# Strand pairing between a minibinder and a bacterial acyltransferase

The starting design is an 82-residue minibinder that lies against a bacterial acyltransferase, pairing two of its β-strands with strands of the target. All structures and changes in binding described here are computed, not measured.

Target sequence: MHRVYLDTEGADGFIEIGERVYIGTACLLHGHKGLVIGADSLLAQNITITPYSHIFEDPDKPIIAQGGHTRMVTIGRDCYLGMSVTVLYSADIGDGAVIGSGAVVVKPVPPYSVAVGVPAKVIRSRGRQVGGPASREG

Starting design: MISSATLRPNPAENTAHVRIRLEGAREVVEASFDLDERNPSETYRVEIDGEPYVVEVSLRRDGPTDPVRATVEIYPESEEPR

The two are predicted to dock like this:
């Protein structure tokens, strides 16, 4: 499948993708309350961005009747999202971040961080920190 | 494939604007829709790096009270449904 699909979805929905972005095949990009992708970012194949999650807290009502959460999702400039990454409504990806293939991003990823796994967790900074600000400490 | 994009419905003016720039293609795909038409769509045939592609741009309202949304599908001409 070589299909790319963009959908604004909701009443306040929109999608803005900056210049020189690359979007691989089989991507499904939804903008329920807005999706912004900064310039120079690289989205590999089979990425899903779905900024909507149903509420299910009341066990006495069907889930479809409980509504959901949605918000704008921002992917910064010069990001790299590996293939088959999923980005949820609760996750903004900071400038320069790298998301490992197959990761599920459920929380914000700081700028220039490398995050991997399900759920995605930051495992290091992007590149070496030399002569600049102090390196991050755990 | 996509190198920049804007999909922006404007419910207050009952319109939507869609602009897609495709890397490897000569022209920008640009469409504006009037929401008075039920589920309007436009199909563009473009060449991306020498290969034929379809860009399908639509406005949709699934039911009469549902919000308007803009959709874009991009796929090789060889994968076009009938």
């Amino acid at each position: 499948m070589h299909r790319v699909y963009l959908d604004t979805e909701g009443a306040d929905g929109f999608i803005e993708i900056g210049e020189r972005v690359y979007i691989g095949t089989a991507c499904l990009l939804h903008g329920h309350k807005g999706l912004v992708i900064g310039a120079d970012s690289l989205l590999a194949q089979n990425i899903t961005i779905t900024p909507y999650s149903h509420i299910f807290e009341d066990p006495d009502k069907p889930i479809i009747a409980q509504g959901g959460h949605t918000r704008m999702v921002t992917i910064g400039r010069d990001c790299y999202l590996g293939m088959s990454v999923t980005v949820l409504y609760s996750a903004d990806i900071g400038d320069g971040a790298v998301i490992g293939s197959g990761a599920v991003v459920v929380k914000p990823v700081p700028p220039y961080s490398v995050a991997v796994g399900v759920p995605a967790k930051v495992i290091r900074s992007r590149g070496r920190q030399v002569g600049g600000p102090a390196s991050r400490e755990g | 494939m996509i190198s920049s994009a804007t999909l922006r419905p404007n419910p207050a003016e009952n319109t939507a604007h869609v602009r897609i720039r495709l890397e490897g293609a000569r022209e920008v795909v640009e469409a504006s829709f009037d929401l008075d038409e039920r589920n309007p769509s436009e199909t563009y045939r473009v060449e991306i790096d020498g290969e034929p592609y379809v860009v399908e741009v639509s406005l949709r309202r699934d039911g009469p009270t549902d919000p308007v949304r803009a959709t874009v599908e991009i796929y090789p001409e060889s994968e076009e449904p009938r």

The binder's first strand makes backbone hydrogen bonds with target I15, I17, R20 and V21, and its sixth does the same with target V4, L6 and T8. Binder I2, A5 and L7 meet hydrophobic target side chains. Salt bridges join binder R8 to target E16, binder R21 to target E19, binder R69 to target D7 and E9, and binder E73 to target R3.

Each variant is compared with the parent sequence, the best design up to that point. Mutations always refer to the binder.

## Side chains along the paired strands

R8->Q is predicted to be harmless. Arginine lies against target F14 and forms a salt bridge with target E16, whereas glutamine only brushes target G13 and F14. The ion pair seems to add little, and the parent is kept.

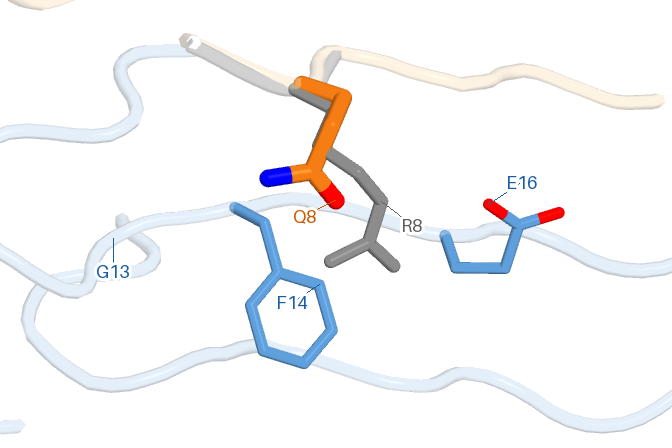
R8->Q beside target G13, F14 and E16, with the old side chain in gray, the new one in orange and target residues in blue. In every panel, a dashed line is a polar contact in that particular model; the text goes by what most predictions agree on, which may be fewer bonds.

The double mutation R69->Y/E79->L is expected to hurt. Tyrosine rests against target E9 and G10 but cannot replace arginine's salt bridges to target D7 and E9. Leucine gives up the hydrogen bonds from E79 to target H2. Either polar loss could be responsible.

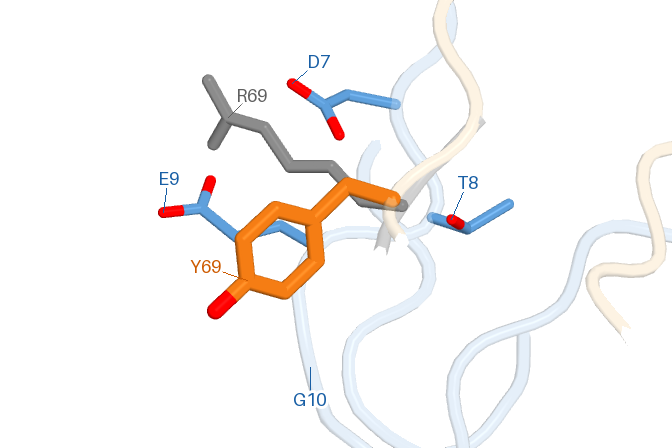
R69->Y with target D7, T8, E9 and G10.

P9->Y/I74->Y is predicted to be harmful. Y9 loses the proline's contact with target T8, and the backbone at position 74 pairs with target H2 instead of V4. The binder settles in a different position, perhaps to accommodate the added bulk.

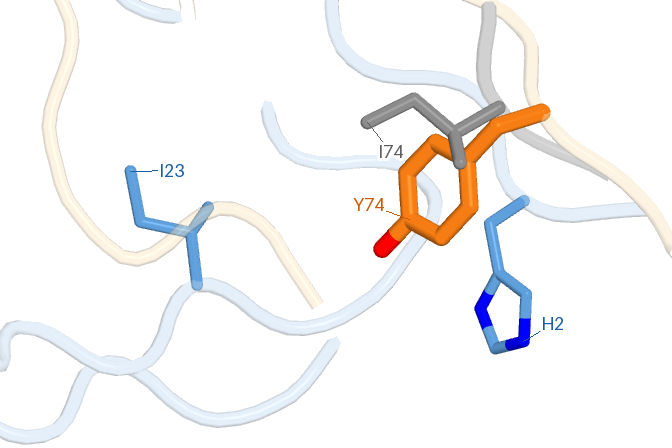
I74->Y near target H2 and I23, with the old binder overlaid on the new pose.

A5->M is expected to hurt badly. Methionine keeps alanine's contacts with target I17 and also reaches target L6. However, binder L7 loses touch with that same leucine, and binder S3 loses its backbone bond to target V21. The longer side chain probably crowds its neighbors, even though its chemistry suits the surface.

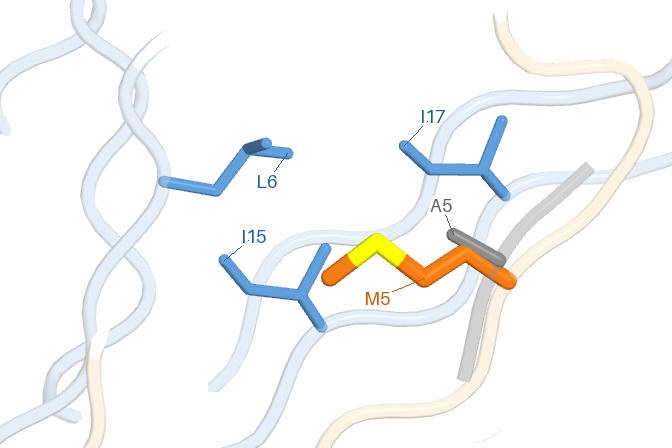
A5->M among target L6, I15 and I17.

On the sixth strand, E73->Y is predicted to be harmless. Tyrosine stays against target Y5 but gives up the salt bridge to target R3. Exposed ion pairs compete with water, which may explain why this one can be spared. The parent stands.

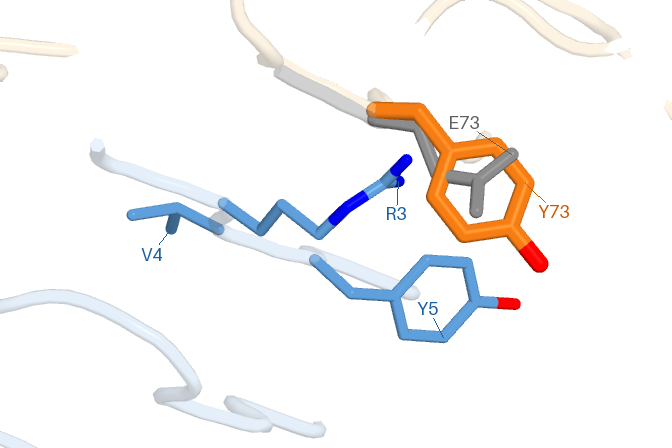
E73->Y with target R3, V4 and Y5.

Y75->F is likewise expected to make little difference and is not adopted. Both rings lie against target R3, so the hydroxyl appears unnecessary. The salt bridge between binder R21 and target E19 also disappears, at no evident cost.

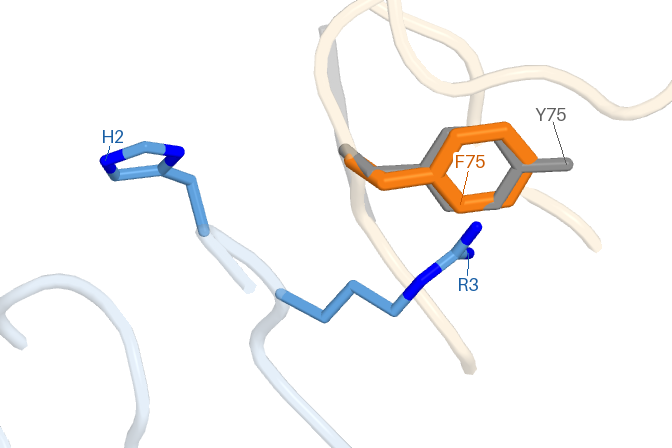
Y75->F beside target H2 and R3.

E73->V is predicted to be neutral, leaving the parent unchanged. Valine touches target Y5 and, like tyrosine, lets go of target R3. That two such different shapes are tolerated suggests a permissive site.

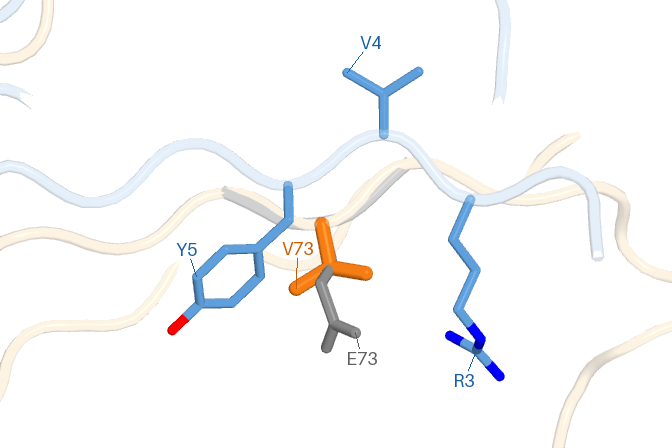
E73->V with target R3, V4 and Y5.

## The first strand and the target's hydrophobic face

S4->V/R8->P is predicted to be very harmful. In the parent, S4 touches target E19 and R8 meets target F14 and E16, but the variant cannot be placed on the target with confidence. Proline lacks an amide hydrogen and fits poorly within β-strands, so it may distort the pairing, though valine may share the blame.

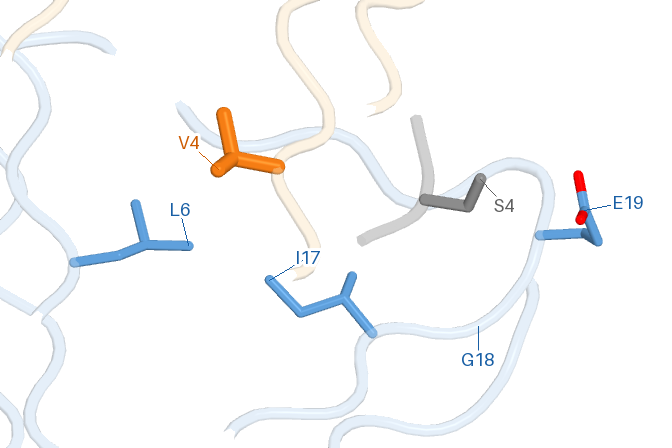
S4->V near target L6, I17, G18 and E19, with the variant overlaid on the earlier design's pose.

S3->L is expected to help. Serine offers only backbone bonds, to target R20 and V21. Leucine keeps the bond to V21 and adds side-chain contact with target I17 and I23, while binder I2 moves from target L6 and I23 to target R20 and Y22. Covering the isoleucines with a nonpolar side chain is the likely benefit. This variant becomes the parent sequence.

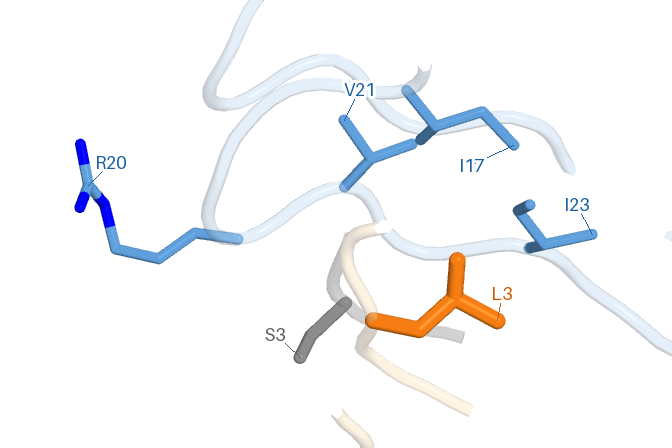
S3->L with target I17, R20, V21 and I23.

L7->F/E73->L is predicted to do substantial harm. Phenylalanine keeps the backbone bond to target I15 and the contact with target T8, but loses leucine's fit against target L6 and I15. L73 still touches target R3 and Y5, without the salt bridge. Given the earlier tolerance at 73, the ring is the likelier cause, although it is not tested alone.

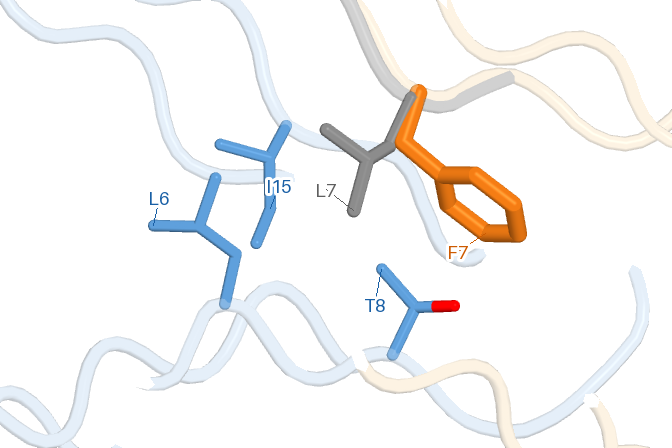
L7->F among target L6, T8 and I15.

The isomer swap I2->L is expected to be harmless. Leucine retains the contacts with target R20 and Y22 and adds target V21. Either branching pattern seems to serve, and the parent keeps isoleucine.

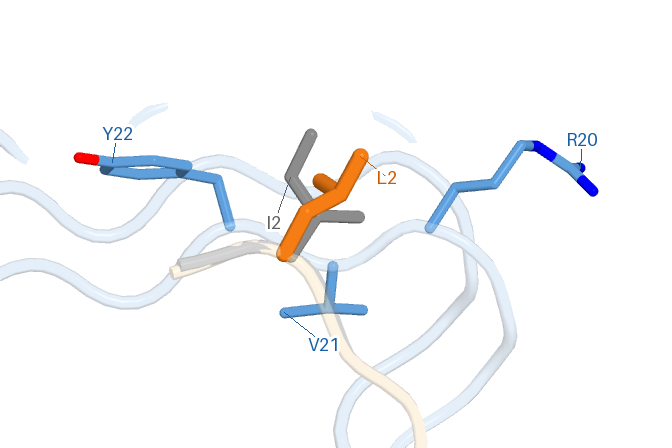
I2->L beside target R20, V21 and Y22.

S4->K/A5->E is predicted to hurt severely. Lysine leaves target E19 for a salt bridge with target E16. Glutamate hydrogen-bonds to target T8, and its backbone pairs with target I15 instead of I17. The strand has slipped out of register, and binder M1 loses its backbone bond to target I23. A charge at position 5 is plausibly a poor match for the hydrophobic surface that alanine faces.

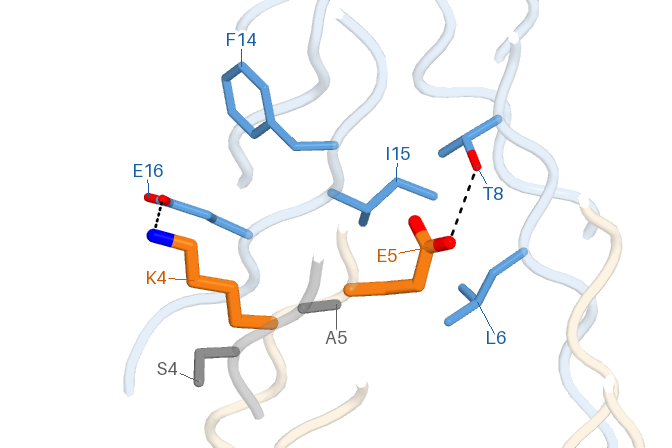
A5->E/S4->K with target L6, T8, F14, I15 and E16, the old binder overlaid on the new pose.

Taken alone, S4->V is predicted to be harmful. Valine touches target G18 as well as serine's partner, target E19, while farther away binder P67 loses target G10 and A11. Valine normally favors strands, and the contacts do not clearly explain the result. A small polar residue may simply sit better beside the target's glutamate.

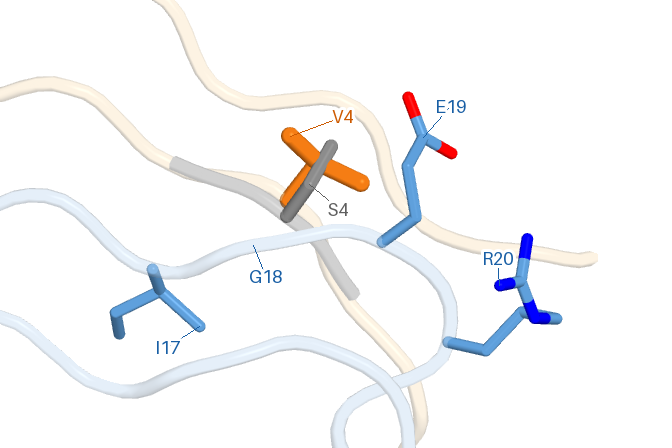
S4->V with target I17, G18, E19 and R20.

A large setback comes with L3->F/L7->W, which is expected to hurt. F3 adds target V4 to leucine's contacts with target I17 and I23. W7 hydrogen-bonds to target T8 but loses side-chain contact with target L6 and I15, and binder T6 parts from target E16. The pattern at position 7 echoes that of phenylalanine, suggesting that rings fit poorly there, but the two mutations cannot be separated.

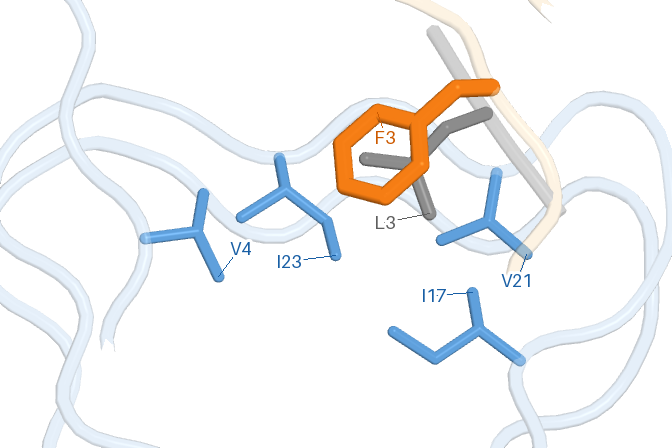
L3->F among target V4, I17, V21 and I23.

## The sixth strand and its surroundings

V72->W/Y75->I is predicted to be strongly harmful. The backbone at 72 pairs with target V4 instead of L6, and binder A70 now pairs with target L6. I75 has no lasting contact to replace tyrosine's with target R3. The bulky indole may be what pushes this strand out of register.

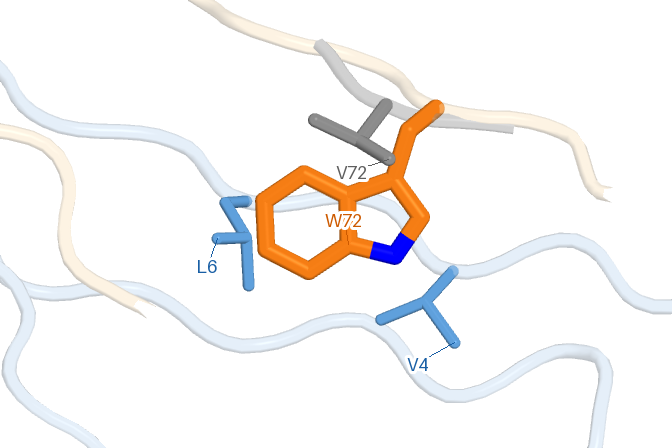
V72->W near target V4 and L6, with the old binder overlaid on the new pose.

V68->P/A70->L is predicted to be helpful. Leucine preserves alanine's backbone bonds to target T8 and adds side-chain contact with it, although binder P9 loses its own. Proline, like the valine it replaces, only grazes target E9 and G10. Better filling at 70, a stiffer loop at 68, or both could account for the gain. Both mutations join L3 in the parent sequence.

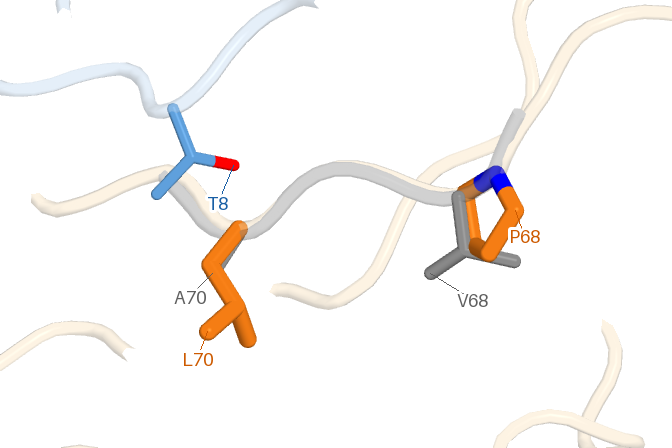
A70->L/V68->P beside target T8.

L70->F is expected to hurt considerably. Phenylalanine makes the same backbone bonds and side-chain contact with target T8 as leucine, so the contacts give no explanation. The rigid ring may be too large for the space.

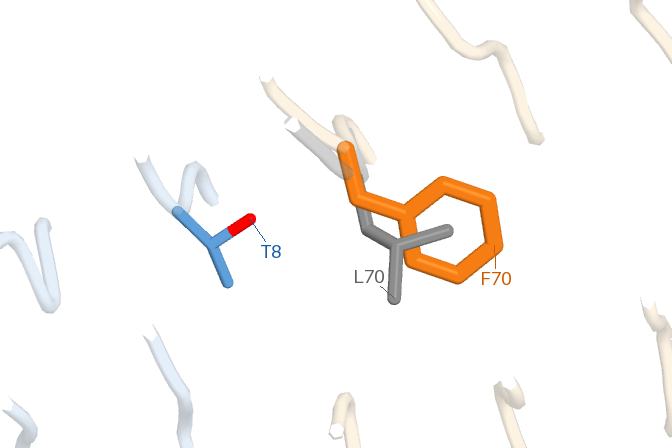
L70->F beside target T8.

## Charged side chains across the sheet

For A5->R/R8->I, the prediction is severe harm. Alanine sits against target I17 in the parent and arginine pairs with target E16, but no reliable bound arrangement emerges for the variant. Since glutamine is tolerated at 8, suspicion falls mainly on the long, charged side chain at 5, though isoleucine may contribute.

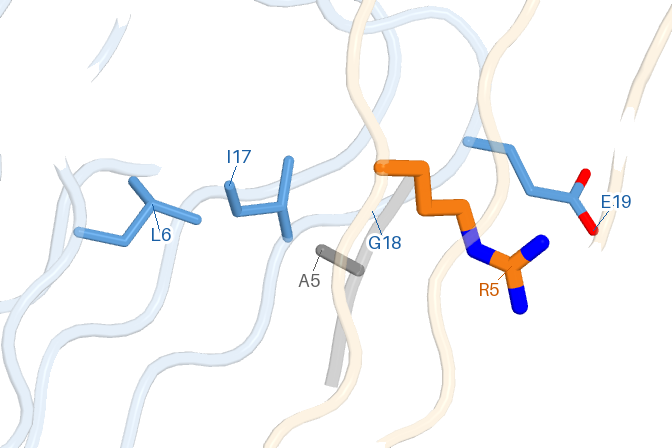
A5->R near target L6, I17, G18 and E19.

R60->K/E73->M is predicted to be harmless and is not carried forward. On the fifth strand, lysine loses arginine's faint contact with target Y5. Methionine lies against target R3 and Y5 as glutamate does, and the salt bridge again appears dispensable.

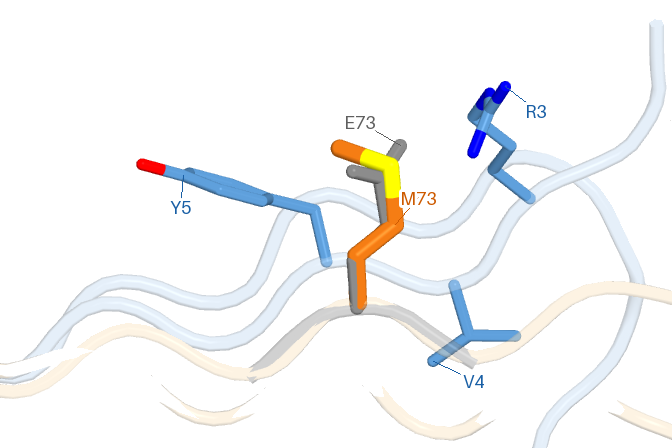
E73->M with target R3, V4 and Y5.

## What the target asks of a binder

The best design combines S3->L, V68->P and A70->L. It is predicted to bind far better than the starting design, and its interface is modelled with confidence.

Final design: MILSATLRPNPAENTAHVRIRLEGAREVVEASFDLDERNPSETYRVEIDGEPYVVEVSLRRDGPTDPPRLTVEIYPESEEPR

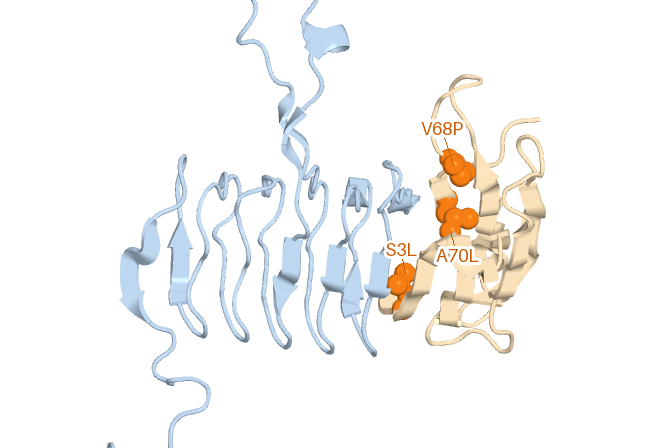
The whole final complex, with the target in pale blue, the binder in pale orange and side chains that differ from the start as orange spheres.

The predictions favor a binder that holds both strands in register, with binder positions 1, 3, 5 and 7 paired to target I23, V21, I17 and I15, and positions 70, 72 and 74 paired to target T8, L6 and V4.

Along these strands they favor aliphatic side chains of closely matched size: leucine at 3 against target I17 and I23, alanine at 5 against target I17, and leucine at 7 against target L6, T8 and I15. Leucine at 70, accompanied by proline at 68, suits target T8, while V72 and I74 are best retained. Serine is preferred to valine at 4.

There is more freedom at binder positions 2, 73 and 75, and glutamine can replace R8. The salt bridges from 8 and 73 seem optional, whereas R69 and E79 are worth keeping because losing them together is predicted to hurt.

The changes to avoid are longer or charged side chains at 5, aromatic rings at 7, 70, 72 and 74, and proline within the first strand at 8. Only methionine at 5 and phenylalanine at 70 are tested alone, so the other warnings rest on paired mutations.